# Minibinder replacements at the RatA interface

The target was the ribosome association toxin RatA from Acinetobacter rudis.

Target sequence: MTHQFNIKSTICGVSLSEFKYIAATPPLHEAICRRLSGDHFEIIESRVEGNVYILRQVFHADVKMPQFAKKLLKDAFLVRRQDTSNIEQLTSTIRLKSNVPFHASCQRIVTGDAKQILVQSDWTLHIKAPFFRGMLERHAEAELRRYSEIEMTILEDELKRACLSLRS

Starting binder sequence: SSKYGLFLLLFLFKVAKMLEEIVEENDDEVSEESLERKDKKGDKAFEKFEKKLEKLEEKNGGGDDEEEFEELFEKFEEEIVKIFKKAD

Backbone model:
């Protein structure tokens, strides 16, 4: 059984054409990766081929946990993330895999006008667990929503910095 | 909205894996009906644990006393293991 949810985020003060220009090259995406994934990440692949941008990364998501939490958990939480983006159509597929028994995918679309953009993210979760499945889905959705909120905040900041540079 | 949200998720995955191992070790002795009862008891225990965690977060506001949080998680883990190891 799959669990699905949608997130919509509006970024004001950035036009769709500005976004399209800025998002067409790796620097925006790599800057977001560094801020979102923290100090313990590695970019495996970051490249543009035609209209497709690919970013693959690995990061440790549990680095800032309190000391007692580290004592109770045996393993570090390792996440592999792949983004496949069409830079002309402004669509993306994001895949998350981890060392716990869940994985997630997201279909993302950016639309907008001269004043703002709308980022729509459709997430699908797959959790394989014989116990606590509903509770795992609820908490995993909550953490993905928090992760996505942080990502959108970083995206807004990076876009606005890039827009200021473009406008001189 | 809890600062312990990711830890709670990972902890629950850990507990779920532990329970799976306990069930596999006792495969001969566990009926589907017994497992369903234990699963329901486990869900109720987790709900009580979540309420205690919410109260503790409200009281401490930032995890200044991590020993109370650690004890709460350890007590839940002990309780859930007892539920699944108990003979019917």
């Amino acid at each position: 059984m799959t669990h699905q949810f949608n997130i919509k985020s509006t970024i004001c003060g950035v036009s769709l054409s500005e976004f399209k220009y800025i998002a067409a090259t790796p620097p925006l995406h790599e800057a977001i990766c560094r801020r979102l994934s923290g100090d313990h990440f590695e970019i495996i692949e970051s490249r543009v081929e035609g209209n497709v941008y690919i970013l693959r990364q690995v990061f440790h998501a549990d680095v800032k946990m309190p000391q007692f939490a580290k004592k109770l958990l045996k393993d570090a939480f390792l996440v592999r993330r792949q983004d496949t983006s069409n830079i002309e159509q402004l669509t993306s597929t994001i895949r998350l895999k981890s060392n716990v028994p869940f994985h997630a995918s997201c279909q993302r679309i950016v639309t907008g006008d001269a004043k703002q953009i709308l980022v729509q993210s459709d997430w699908t979760l797959h959790i394989k667990a014989p116990f606590f499945r509903g509770m795992l889905e609820r908490h995993a959705e909550a953490e993905l929503r928090r992760y996505s909120e942080i990502e959108m905040t970083i995206l807004e900041d990076e876009l606005k910095r890039a827009c200021l540079s473009l406008r001189s | 909205s809890s600062k312990y949200g990711l830890f709670l998720l990972l902890f629950l995955f850990k507990v779920a894996k532990m329970l799976e191992e306990i069930v596999e070790e006792n495969d001969d002795e566990v009926s589907e009906e017994s497992l369903e009862r234990k699963d329901k008891k486990g869900d109720k225990a987790f709900e009580k644990f979540e309420k205690k965690l919410e109260k503790l977060e409200e009281k401490n506001g930032g995890g200044d006393d991590e020993e109370e949080f650690e004890e709460l998680f350890e007590k839940f883990e002990e309780e859930i293991v007892k539920i699944f190891k108990k003979a019917d």

All structures and binding effects here were computed and would need experiments to confirm them.

## The His139 region and the binder's first helix

Step 1, p.Glu50Gln — predicted effect: unfavorable for binding. In the binder's second helix, Glu50 had formed a salt bridge with target Arg138 and a hydrogen bond with His139. Glutamine, similar in size but uncharged, only grazed His139, suggesting that the charge mattered. The starting design remained the parent sequence.

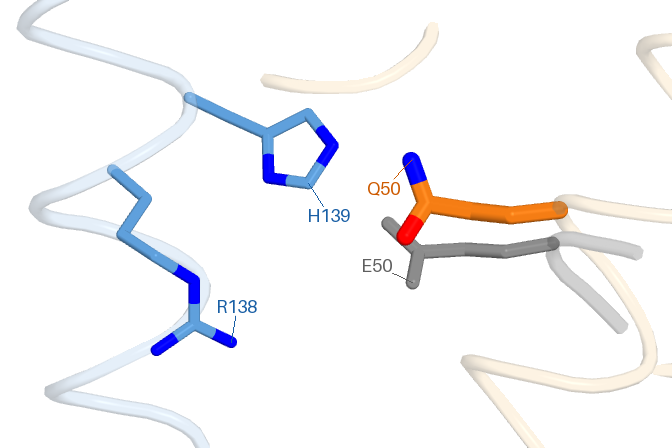
The p.Glu50Gln site, with the old side chain gray, the new one orange, and target Arg138 and His139 blue. Only one of the repeated predictions is pictured each time, with dashes for its possible hydrogen bonds; the discussion ignores those that don't recur across predictions.

According to the structural model, step 2 (p.Leu10Tyr, p.Phe11Glu, p.Lys14Arg and p.Glu20Pro, all in the first helix) decreased binding. The tyrosine reached target Val100 but left Met65, and the arginine lost lysine's hydrogen bond to the target's Leu72 backbone. Proline may also have strained the helix, but no single replacement could be blamed. All were discarded.

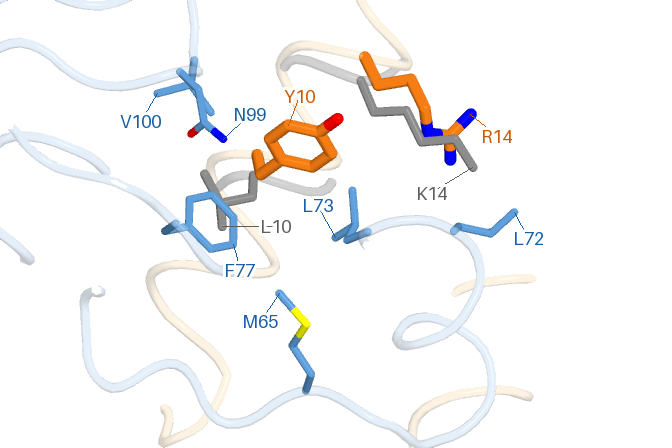
Replacements p.Leu10Tyr and p.Lys14Arg, with target Met65, Leu72, Leu73, Phe77 and Val100.

With p.Ser2Asn in step 3, the complex was predicted to form about as readily. This serine in the binder's opening loop had no stable target contact, and asparagine merely brushed target Arg146, consistent with a peripheral position. The parent sequence was kept.

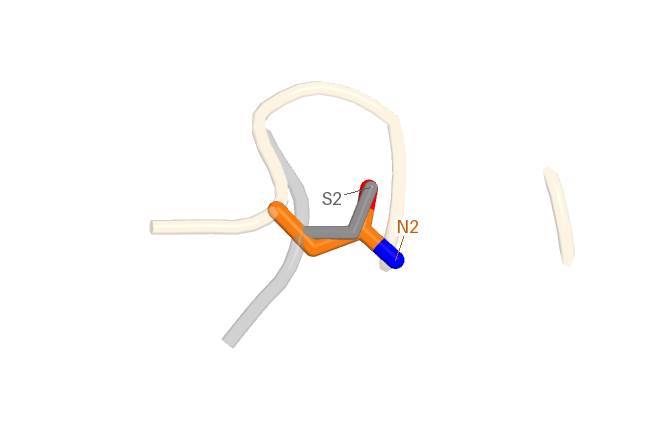
The p.Ser2Asn site, with no target residue near enough to draw.

## The hydrophobic surfaces around Phe102 and Met65

The p.Phe13Val form of the binder, in step 4, was predicted to grip the target less tightly. From the first helix, the phenylalanine had reached target Val100, Pro101, Phe102, Ile127 and Leu136. Valine retained only Pro101, probably leaving this nonpolar pocket underfilled, and was not adopted.

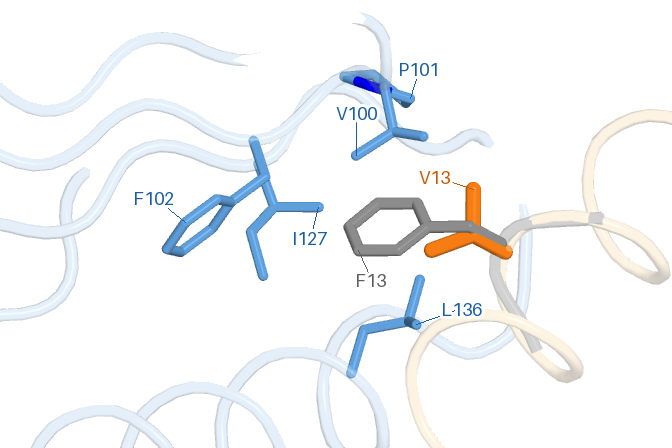
Replacement p.Phe13Val, with target Val100, Pro101, Phe102, Ile127 and Leu136.

Step 5, p.Leu10Gln — computed effect: unfavorable for binding. The leucine had rested against target Met65, Leu73 and Phe77. Glutamine gave up Met65 and hydrogen-bonded to the target's Asp75 backbone, which apparently did not repay the cost of placing an amide among hydrophobic side chains. Leucine stayed.

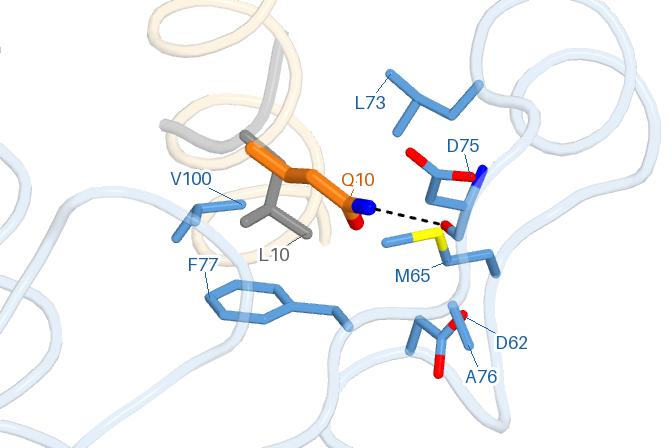
Replacement p.Leu10Gln, with target Met65, Leu73, Asp75 and Phe77.

In the model, step 6 (p.Phe7Ser, p.Leu12Phe, p.Glu20Asp and p.Gly42Ala) greatly decreased binding. Binder Phe7 had covered target Met65, Phe68, Ala69 and Leu73, a surface that serine hardly reached. The new Phe12 kept target Met135 but exchanged Phe132 and Leu136 for His139. The aspartate still met target Pro130, and the alanine settled against Phe132. Lost hydrophobic packing was a plausible cause, though the replacements were not tested separately. None was kept.

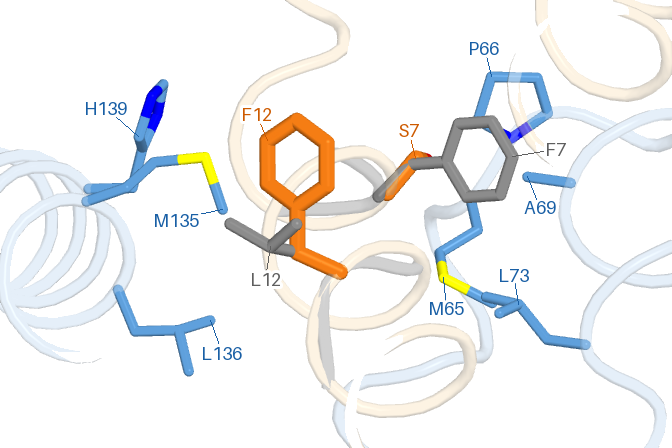
Replacements p.Phe7Ser and p.Leu12Phe, with target Met65, Ala69, Leu73, Met135, Leu136 and His139.

## The aromatic patches at Phe131 and Phe68

When the binder underwent p.Leu19Met in step 7, its complex was expected to form about as readily. Both side chains lay against target Phe131 and Phe132, so one nonpolar residue seemingly stood in for another beside this loop. The parent sequence was unchanged.

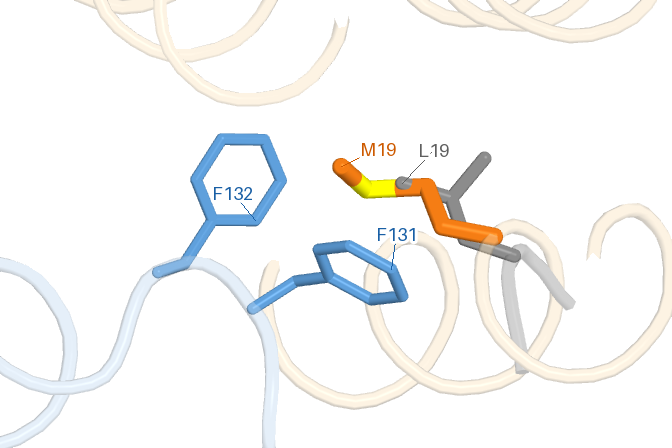
Replacement p.Leu19Met, with target Phe131 and Phe132.

In step 8, the p.Glu66Gln form gripped the target about as tightly in the model. Either residue leaned on target Phe68 from the binder's third helix. The glutamate had no salt bridge to the target, which may explain why its charge was dispensable. The replacement was not carried forward.

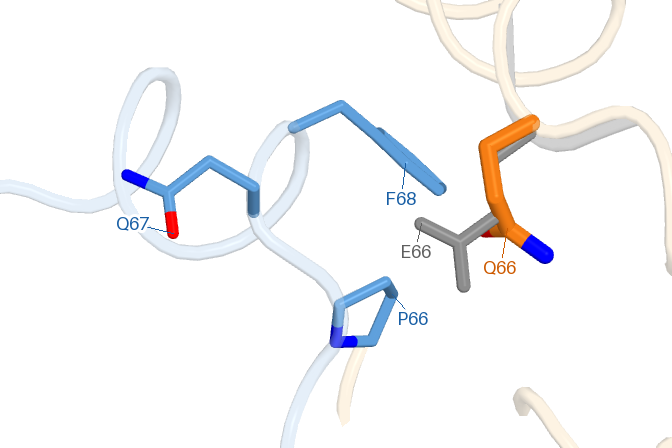
Replacement p.Glu66Gln, with target Pro66, Gln67 and Phe68.

Step 9, p.Phe73Tyr — predicted effect: favorable for binding. This third-helix ring sat against target Phe68 and Leu72 before and after. Tyrosine preserved the aromatic surface and added a hydroxyl, but no new contact explained the gain. This design became the parent sequence.

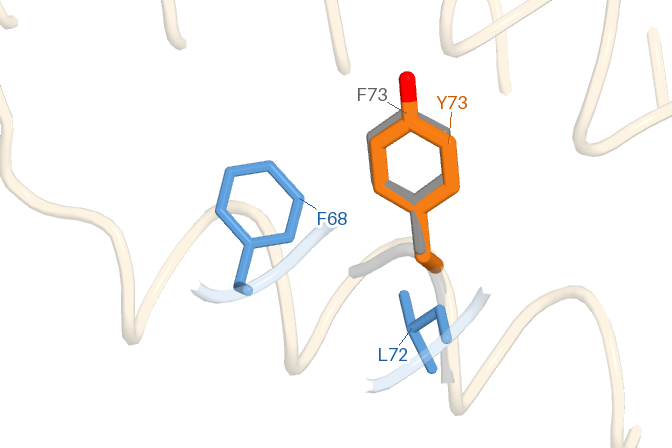
Replacement p.Phe73Tyr, with target Phe68 and Leu72.

## The Met65 and Phe77 surface

According to the structural model, p.Leu10Arg in step 10 decreased binding relative to the new parent sequence. Arginine kept target Leu73, Phe77 and Val100 and, like glutamine earlier, bonded to the Asp75 backbone while losing Met65. Every replacement tried here lost Met65, suggesting that a compact nonpolar side chain fitted best. Leucine was retained.

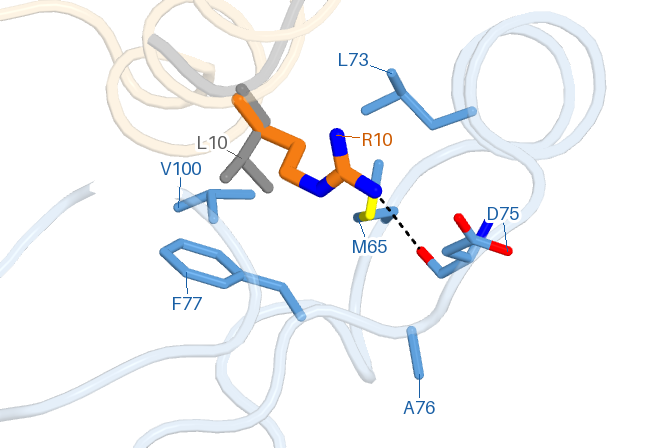
Replacement p.Leu10Arg, with target Met65, Leu73, Asp75, Phe77 and Val100.

With p.Tyr4Phe, p.Leu6Met, p.Phe7Met and p.Ala16Ser in step 11, the complex was predicted to form about as readily. Binder Phe4 still met target Pro66. Binder Met6 held target Met65 and Phe77 but lost Ala61 and a backbone hydrogen bond to Glu143, while binder Met7 held Met65, Phe68 and Ala69 but lost Leu72 and Leu73. The serine added a hydrogen bond to the target's Phe131 backbone. Gains and losses may have balanced, and the parent sequence stayed.

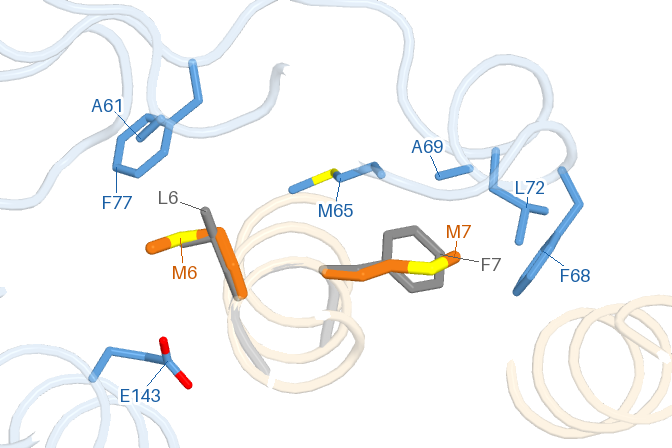
Replacements p.Phe7Met and p.Leu6Met, with target Met65, Phe68, Ala69, Phe77 and Glu143.

## The Phe131–Phe132 loop and the adjoining helix

The p.Val15Ala form, in step 12, was computed to grip about as tightly. Shortening this first-helix side chain largely removed its contact with target Phe132, while neighboring binder Ala16 settled against target Phe131. Valine's bulk appeared unnecessary, but the parent sequence was kept.

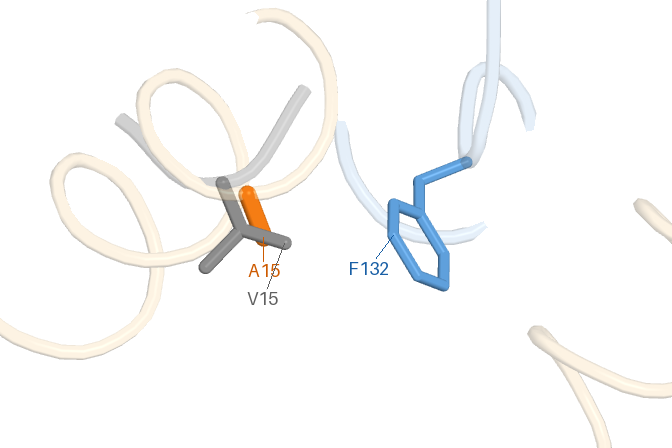
Replacement p.Val15Ala, with target Phe132.

Step 13, p.Leu6Thr, p.Lys14Glu, p.Glu50Met and p.Phe76Leu — predicted effect: strongly unfavorable for binding. The threonine gained hydrogen bonds to target Glu143 and Arg146 but left Ala61 and Met65. Binder Glu14 lacked the bond to the target's Leu72 backbone, and binder Met50 lost the links to target Arg138 and His139. Binder position 76 had scarcely touched the target even before. The loss at position 50 echoed step 1, though its share was unknown. The set was dropped.

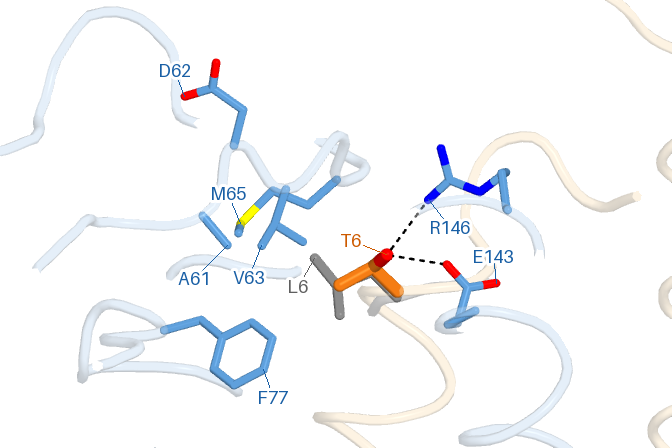
Replacement p.Leu6Thr, with target Ala61, Val63, Met65, Phe77, Glu143 and Arg146.

In the model, step 14 (p.Leu8Glu, p.Leu9Gln, p.Val23Ala and p.Phe46Trp) sharply decreased binding. The two leucines had together covered target Leu136, His139 and Ala140, the valine had met Phe131, and the phenylalanine had met Met135 and His139. The variant could not be placed reliably on the target, so its contacts were unknown. Polar residues may have spoiled the packing against the target helix, but this was conjecture. The parent sequence stood.

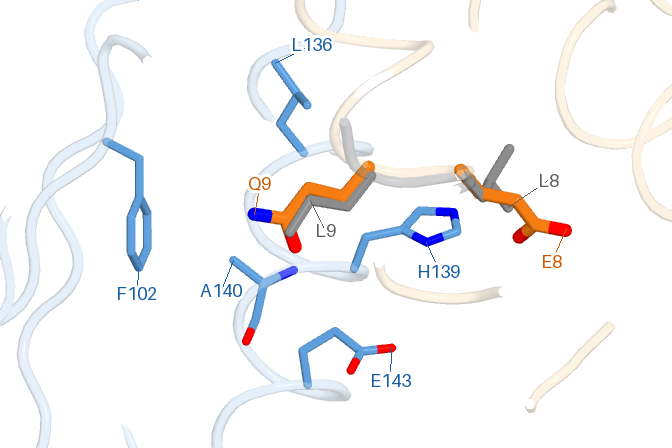
Replacements p.Leu9Gln and p.Leu8Glu, with target Phe102, Leu136, His139, Ala140 and Glu143.

When the binder underwent p.Phe11Ile, p.Val15Ala, p.Ala16Asn and p.Leu19Ala in step 15, its complex was predicted to form more readily. Binder Ala16 had only skimmed the target loop, whereas asparagine met Ala129 and hydrogen-bonded to the Phe131 backbone. Binder Ala15 touched target Phe132, binder Ala19 kept Phe131 but lost Phe132, and position 11 stayed marginal. Smaller neighbors may have helped the asparagine reach the loop, but no replacement earned individual credit, and p.Val15Ala alone had been neutral. All were carried forward.

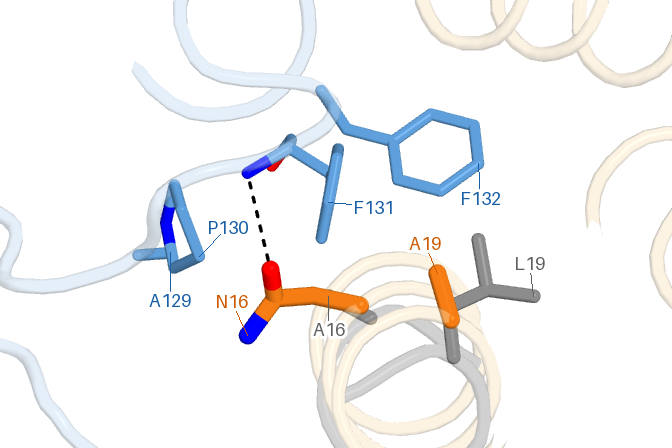
Replacements p.Ala16Asn and p.Leu19Ala, with target Ala129, Pro130, Phe131 and Phe132.

## The whole interface

The best design combined p.Phe73Tyr with p.Phe11Ile, p.Val15Ala, p.Ala16Asn and p.Leu19Ala. It was predicted to bind better than the starting design, and its interface was modelled with confidence.

Final binder sequence: SSKYGLFLLLILFKANKMAEEIVEENDDEVSEESLERKDKKGDKAFEKFEKKLEKLEEKNGGGDDEEEFEELYEKFEEEIVKIFKKAD

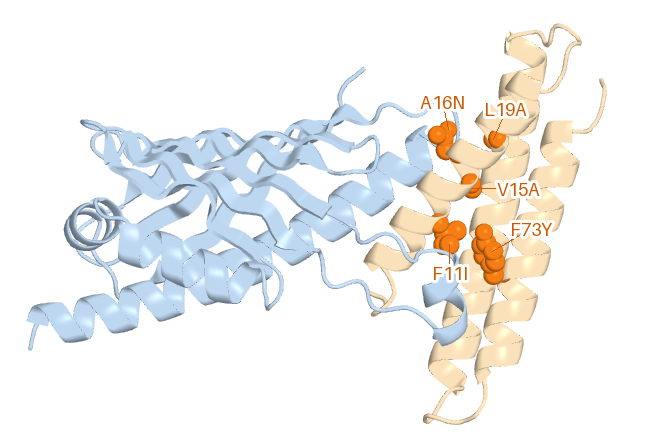
The final complex, with the target pale blue, the binder pale orange, and side chains that differ from the start as orange spheres.

The predictions favored a hydrophobic face on the binder's first helix, most clearly a large aromatic Phe13 in the pocket around target Phe102 and an aliphatic Leu10 beside target Leu73 and Phe77. Combined replacements suggested, less firmly, keeping binder positions 6 to 9 and 12 nonpolar. Around this core, the predictions favored an acidic binder Glu50 near target Arg138 and His139, binder Tyr73 against target Phe68 and Leu72, and, as a group, binder Asn16 with small residues at 15 and 19 against the target's Phe131 loop.

They disfavored shrinking binder Phe13, neutralizing Glu50 and placing polar or charged side chains at position 10, even when these gained a hydrogen bond.